User: The target is the head-to-tail stopper from an unclassified Gustavvirus.
Target sequence: MNHRLGSLPTIGLNNTAPGLHEHGLAKLEIGYPCQCGETVRVSVIQPTDVWTDATAVSYHVSDLGRRAREAWGAHVRGEL
Starting antibody, heavy and light variable domains: VH: EVQLVESGGGLVQPGGSLRLSCAASGFTLSSYTIHWVRQAPGKGLEWVGWIRVRDGKTDYADSVKGRFTISADTSKNTAYLQMNSLRAEDTAVYYCARREIDTSYWGQGTLVTVSS VL: DIQMTQSPSSLSASVGDRVTITCRASQDIFDLLAWYQQKPGKAPKLLIYSADSLKSGVPSRFSGSGSGTDFTLTISSLQPEDFATYYCQQEHSRPLTFGQGTKVEIK
Residues are numbered sequentially along each chain. Structures and outcomes alike are computed: each answer here reports how a structure prediction model sees the interface, not something measured in a lab. First candidate: heavy I101W, in CDR-H3. In what direction, if any, would it move binding to the target?

Advisor: Downward, by prediction, so the parent stays as it is. Heavy Ile101 packs against the target's Glu70, on a helix. The model finds no dependable placement for Trp101, so no replacement contact can be named. A bulky, rigid aromatic may simply be hard to accommodate beside this acidic residue.

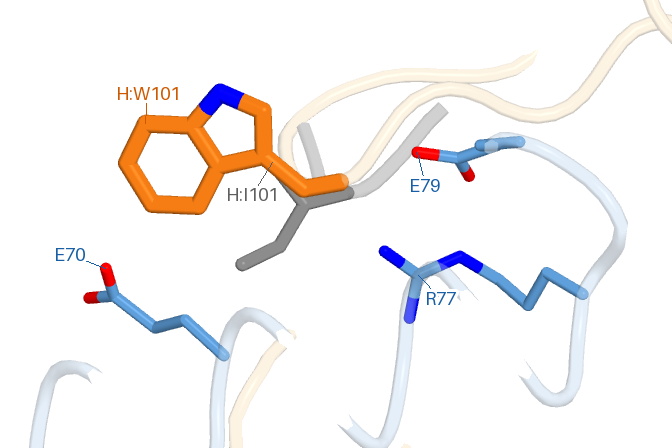
Heavy I101W, with the old side chain in gray, the new one in orange and the target's Glu70, Arg77 and Glu79 in blue. In every panel, a dashed line is a polar contact in that particular model; the text goes by what most predictions agree on, which may be fewer bonds.

User: Next, a double swap in the light chain: L32Y/R94L, in CDR-L1 and CDR-L3. What does it do to binding?

Advisor: It is predicted to weaken binding, and the parent is kept. Light Leu32 packs on the target's Arg69. Light Arg94 does more: it hydrogen-bonds to His3, packs on His3 and Val76, and reaches the backbone of His75 and Val76. Neither new side chain is placed with confidence. Leucine cannot form the hydrogen bonds arginine makes, which may contribute, but the two swaps came together and the blame can't be divided.

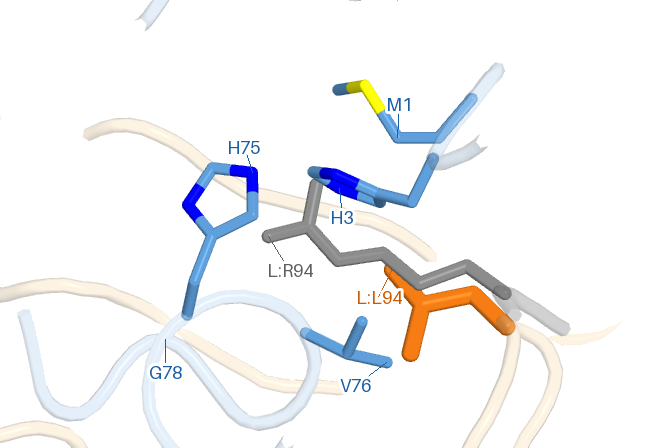
Light R94L, shown with the target's Met1, His3, His75, Val76 and Gly78.

User: Now heavy H35S/E100D, in CDR-H1 and CDR-H3. Would the complex with the target be more or less stable?

Advisor: Less stable, the model expects, so neither swap is carried forward. In the parent, heavy His35 packs on the target's Arg77 and hydrogen-bonds to its backbone, while heavy Glu100 packs on Glu79. Both replacements are shorter, and neither settles into a reliable position. Lost reach is a plausible reason, though nothing here shows which swap matters more.

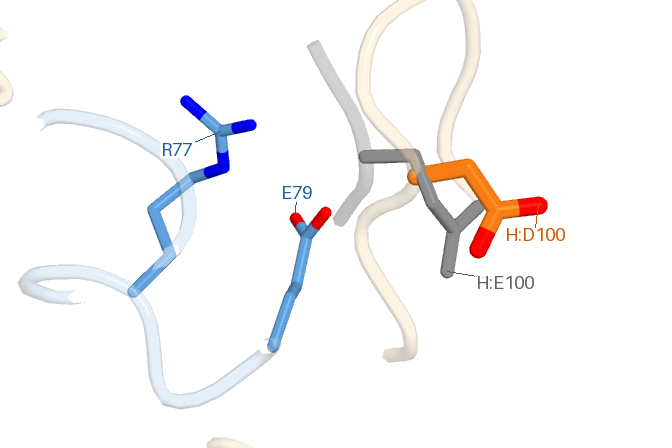
Heavy E100D, shown with the target's Arg77 and Glu79.

User: Light D31Y, in CDR-L1. Does it hurt the binder's binding?

Advisor: Yes, it is predicted to hurt, and the parent remains. Light Asp31 packs on the target's Arg69 and forms a salt bridge with it. Tyrosine has no negative charge to offer that arginine, and the model can't say with confidence where its ring goes. Losing the charge pairing is the likeliest explanation in this parent.

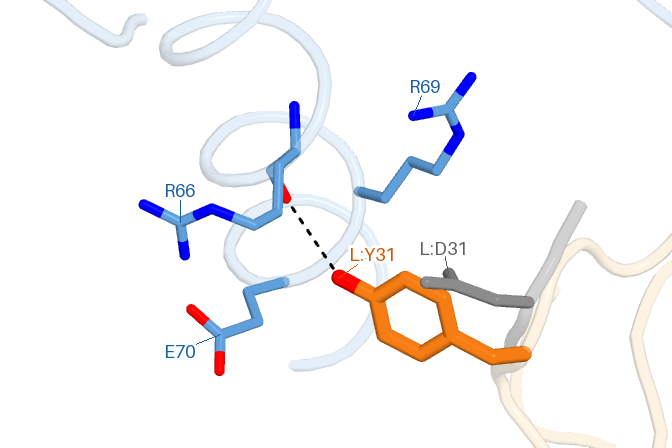
Light D31Y, shown with the target's Arg66, Arg69 and Glu70.

User: Heavy T33E with light L32Y, one swap in CDR-H1 and one in CDR-L1. In what direction would the pair move binding?

Advisor: Downward again, in the model's view, and the parent is unchanged. Heavy Thr33 packs on the target's Gly78 and hydrogen-bonds to its backbone; light Leu32 packs on Arg69. Neither Glu33 nor Tyr32 gets a trustworthy pose. Glutamate puts a larger, charged group where a small one sat, which may fit poorly against glycine. Light L32Y has now appeared in two losing pairs, but never alone, so its own effect remains open.

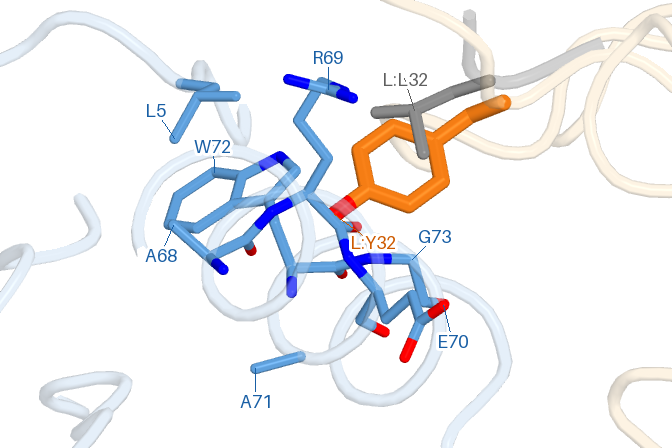
Light L32Y, laid onto the earlier design's pose, with the target's Leu5, Ala68, Arg69, Glu70, Ala71, Trp72 and Gly73.

User: Light H92Y, in CDR-L3. What does this swap do to binding?

Advisor: It is predicted to strengthen binding, and Tyr92 joins the parent. Light His92 packs on the target's Arg4, hydrogen-bonds to the backbone of Leu5, and its own backbone hydrogen-bonds to Trp72. Tyr92 keeps all of that and adds packing on Trp72. A larger aromatic surface beside a tryptophan is sensible chemistry, but the contacts alone don't prove that it drives the gain.

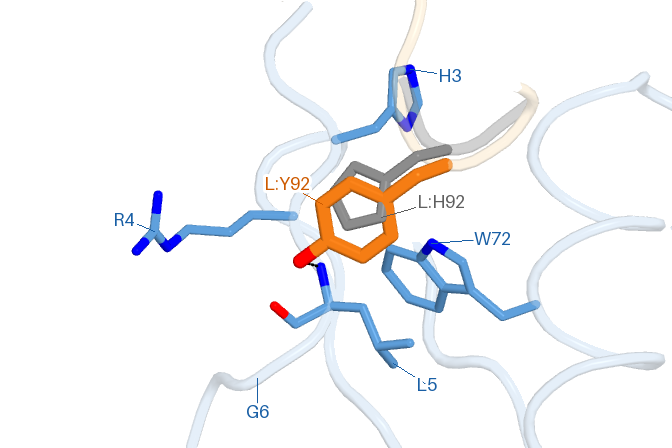
Light H92Y, shown with the target's His3, Arg4, Leu5, Gly6 and Trp72.

User: On that parent, heavy T33A/I101K, in CDR-H1 and CDR-H3. More stable or less?

Advisor: More stable, according to the prediction, so both swaps are carried forward. Ala33 still packs on the target's Gly78 but gives up threonine's hydrogen bond to the backbone there. Lys101 trades isoleucine's packing on Glu70 for a salt bridge with it. Heavy Arg52 also gains packing on Gly78. Pairing a positive charge with Glu70 is the most natural explanation, yet the two swaps were never separated.

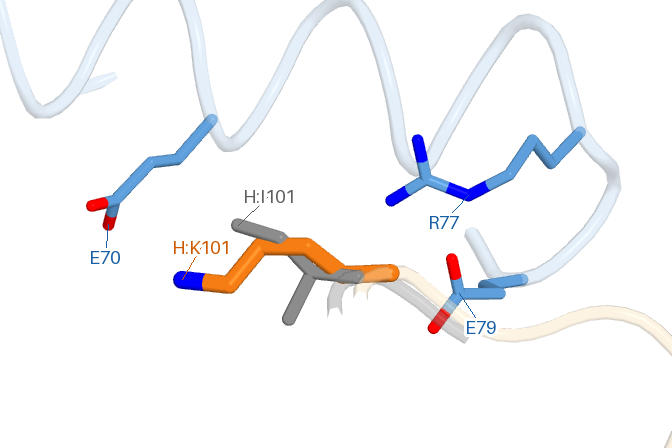
Heavy I101K, shown with the target's Glu70, Arg77 and Glu79.

User: Heavy R52L with light S93H, in CDR-H2 and CDR-L3. Does this hurt binding?

Advisor: Yes, and by a large margin in the model's estimate; the parent holds. Heavy Arg52 forms a salt bridge with the target's Glu38, packs on Gly78 and Leu80, and hydrogen-bonds to the backbone of Leu80. Light Ser93 has only a marginal contact with Val76. Neither new residue is confidently positioned. Leucine can't pair with Glu38, so losing arginine's charge is the leading suspect, though the serine swap came along with it.

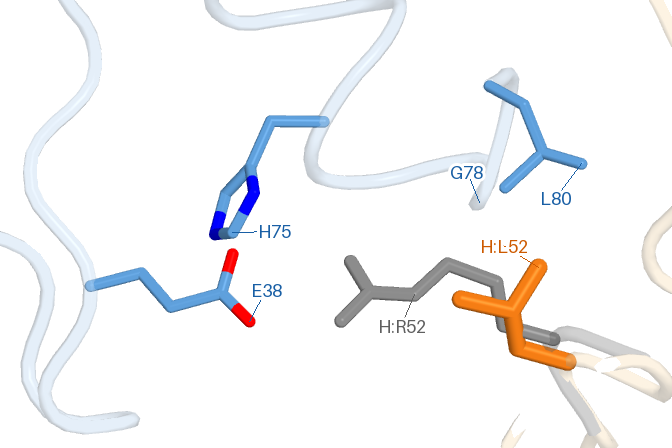
Heavy R52L, shown with the target's Glu38, His75, Gly78 and Leu80.

User: Light L96M, in CDR-L3. In what direction would it move binding?

Advisor: No clear direction; predicted binding stays about where it was, and the parent is kept. Light Leu96 packs on the target's Val76. Met96 does too, and touches Arg77 as well. One flexible hydrophobic side chain replaces another, so a near tie is unsurprising.

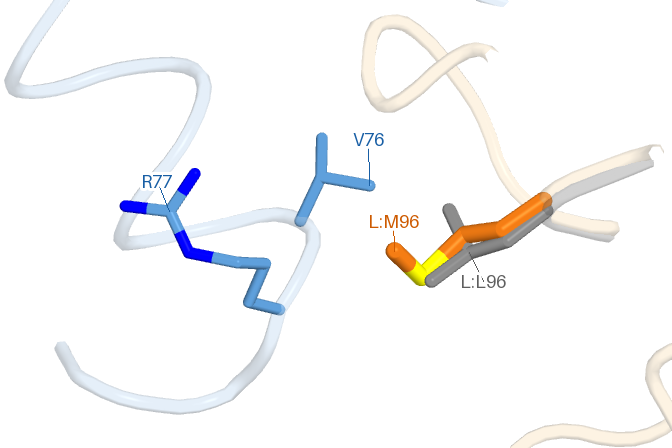
Light L96M, shown with the target's Val76 and Arg77.

User: Back to light position 92, with Y92R. What does that do?

Advisor: Nothing notable: binding is predicted to hold steady, and Tyr92 stays in the parent. Tyr92 now packs on the target's Arg4, Leu5 and Trp72, while its backbone hydrogen-bonds to Trp72. With Arg92, only that backbone hydrogen bond remains. The contacts don't explain why so much lost packing costs so little. They do caution against crediting the earlier gain to the tyrosine ring alone.

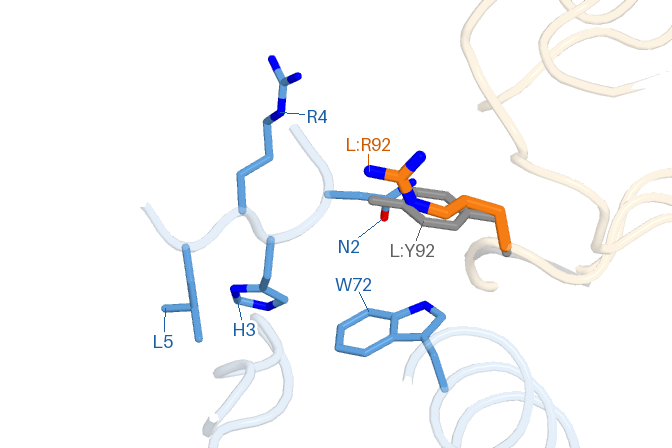
Light Y92R, shown with the target's Asn2, His3, Arg4, Leu5 and Trp72.

User: Light R94T, also in CDR-L3. Would the complex be more or less stable?

Advisor: Far more stable, the model predicts, and Thr94 enters the parent. Arg94 was hydrogen-bonding to the backbone of the target's His75 and Val76. Thr94 turns to the N-terminal stretch instead: its side chain packs on His3 and hydrogen-bonds to the backbone there, and its own backbone hydrogen-bonds with His3 and Arg4.

Other contacts shift too. Heavy Trp50 gains packing on His3 and Val76, and heavy Asp59 gains a hydrogen bond to His3. In exchange, light Asp31 loses its salt bridge with Arg69, light Leu96 its packing on Val76, and heavy Lys57 its packing on Glu38. A small polar side chain seems to suit this spot better than a long charged one.

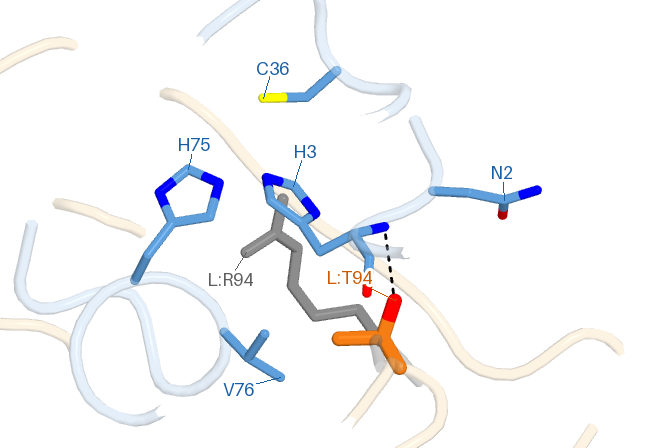
Light R94T, shown with the target's Asn2, His3, Cys36, His75 and Val76.

User: Heavy R52P, in CDR-H2. Does it hurt binding?

Advisor: Yes, severely, by prediction, and the parent stays. Arg52 still holds its salt bridge with the target's Glu38, its packing on Gly78 and Leu80, and its hydrogen bond to the backbone of Leu80. Proline has no charge and little reach, and its placement is uncertain. Because this swap stands alone, it gives firmer support to the idea that Arg52 is a key residue.

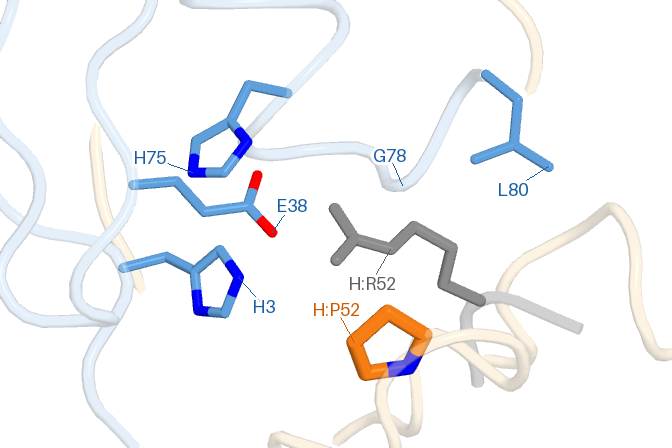
Heavy R52P, shown with the target's His3, Glu38, His75, Gly78 and Leu80.

User: Heavy T58L/R99N, in CDR-H2 and CDR-H3. In what direction would the pair move binding?

Advisor: Neither way to speak of; the predicted binding is about equal, and the parent is kept. Thr58 and its leucine replacement both make only marginal contact with the target's N-terminal residues. Arg99 packs on Arg77 despite their like charges, whereas Asn99 only grazes Arg77 and Glu79. Relief from repulsion may offset the lost packing. Heavy Lys57 also regains packing on Glu38.

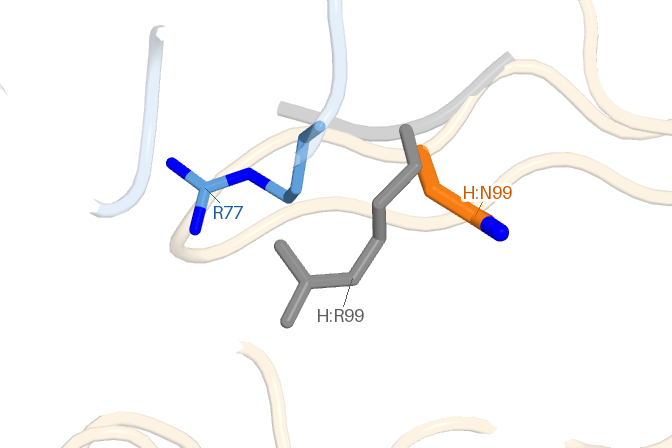
Heavy R99N, shown with the target's Arg77.

User: Heavy A33S, in CDR-H1. What does it do to binding?

Advisor: Binding is predicted to hold steady, so Ala33 remains. Both residues pack on the target's Gly78, and Ser33 adds a hydrogen bond to the backbone of Arg77. That extra bond brings no visible benefit, which suggests that small size matters more here than polarity.

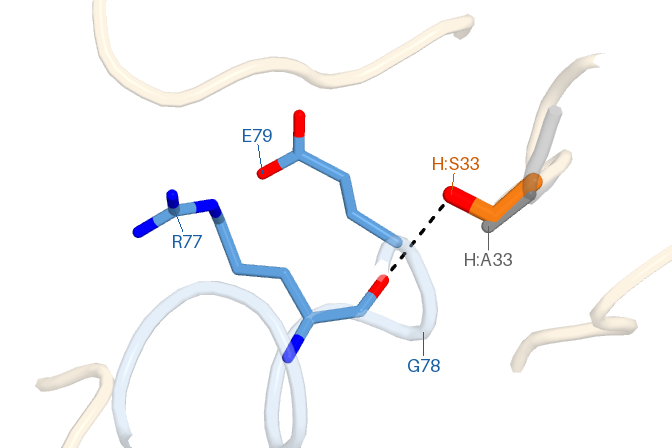
Heavy A33S, shown with the target's Arg77, Gly78 and Glu79.

User: Heavy R54Y with light T94N, in CDR-H2 and CDR-L3. Would the complex be more or less stable?

Advisor: Less stable, the model expects, and the parent is retained. Heavy Arg54 makes only faint contact with the target's Glu79 and Leu80, and Tyr54 makes none that lasts. Asn94 keeps the packing on His3 and the backbone hydrogen bonds to His3 and Arg4, but loses threonine's side-chain hydrogen bond to the His3 backbone. Light Ser93 also loses packing on Arg4, while light Leu96 regains packing on Val76. The lost His3 bond may matter, but the swaps aren't separated.

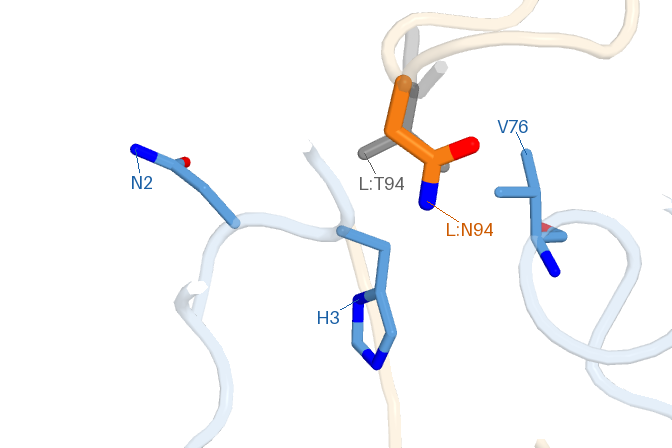
Light T94N, shown with the target's Asn2, His3 and Val76.

User: Which design comes out best, and what does this target want from a binder?

Advisor: The best is the parent carrying heavy T33A/I101K and light H92Y/R94T, predicted to bind far better than the start.
Final antibody, heavy and light variable domains: VH: EVQLVESGGGLVQPGGSLRLSCAASGFTLSSYAIHWVRQAPGKGLEWVGWIRVRDGKTDYADSVKGRFTISADTSKNTAYLQMNSLRAEDTAVYYCARREKDTSYWGQGTLVTVSS VL: DIQMTQSPSSLSASVGDRVTITCRASQDIFDLLAWYQQKPGKAPKLLIYSADSLKSGVPSRFSGSGSGTDFTLTISSLQPEDFATYYCQQEYSTPLTFGQGTKVEIK

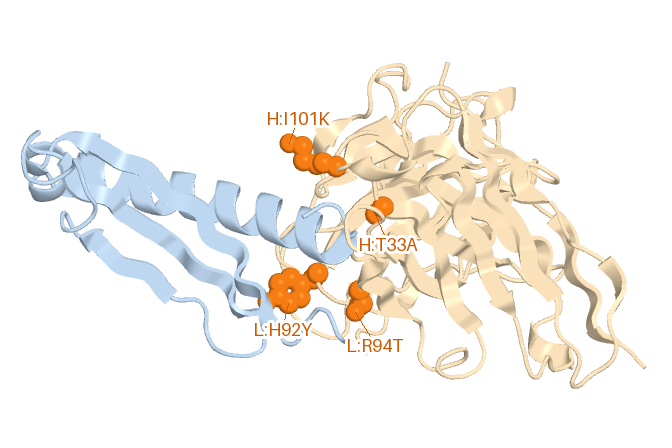
The whole final complex, with the target in pale blue, the binder in pale orange and the side chains that differ from the start as orange spheres.

The predictions favor matching the target's charges. Heavy Arg52 is the clearest anchor: keep a long, positive side chain facing Glu38 and Leu80, and avoid leucine or proline. Heavy Lys57 also pairs with Glu38. At heavy 101, lysine suits Glu70 and tryptophan doesn't, though lysine's gain came alongside T33A. Light Glu91 pairs with Arg77. Light Asp31 mattered in the starting design, but its salt bridge is gone from the best one, so its current value is uncertain.

Near Gly78, keep heavy 33 small: alanine and serine are predicted to be equivalent, while glutamate appeared only in a losing pair. Near His3, light 94 favors threonine over arginine; leucine and asparagine both fell short, each in a pair. Light 92 accepts tyrosine or arginine, and light 96 leucine or methionine. Keeping heavy His35 and Glu100 and light Leu32 is the cautious choice, since changes there only accompanied losses and were never tested alone.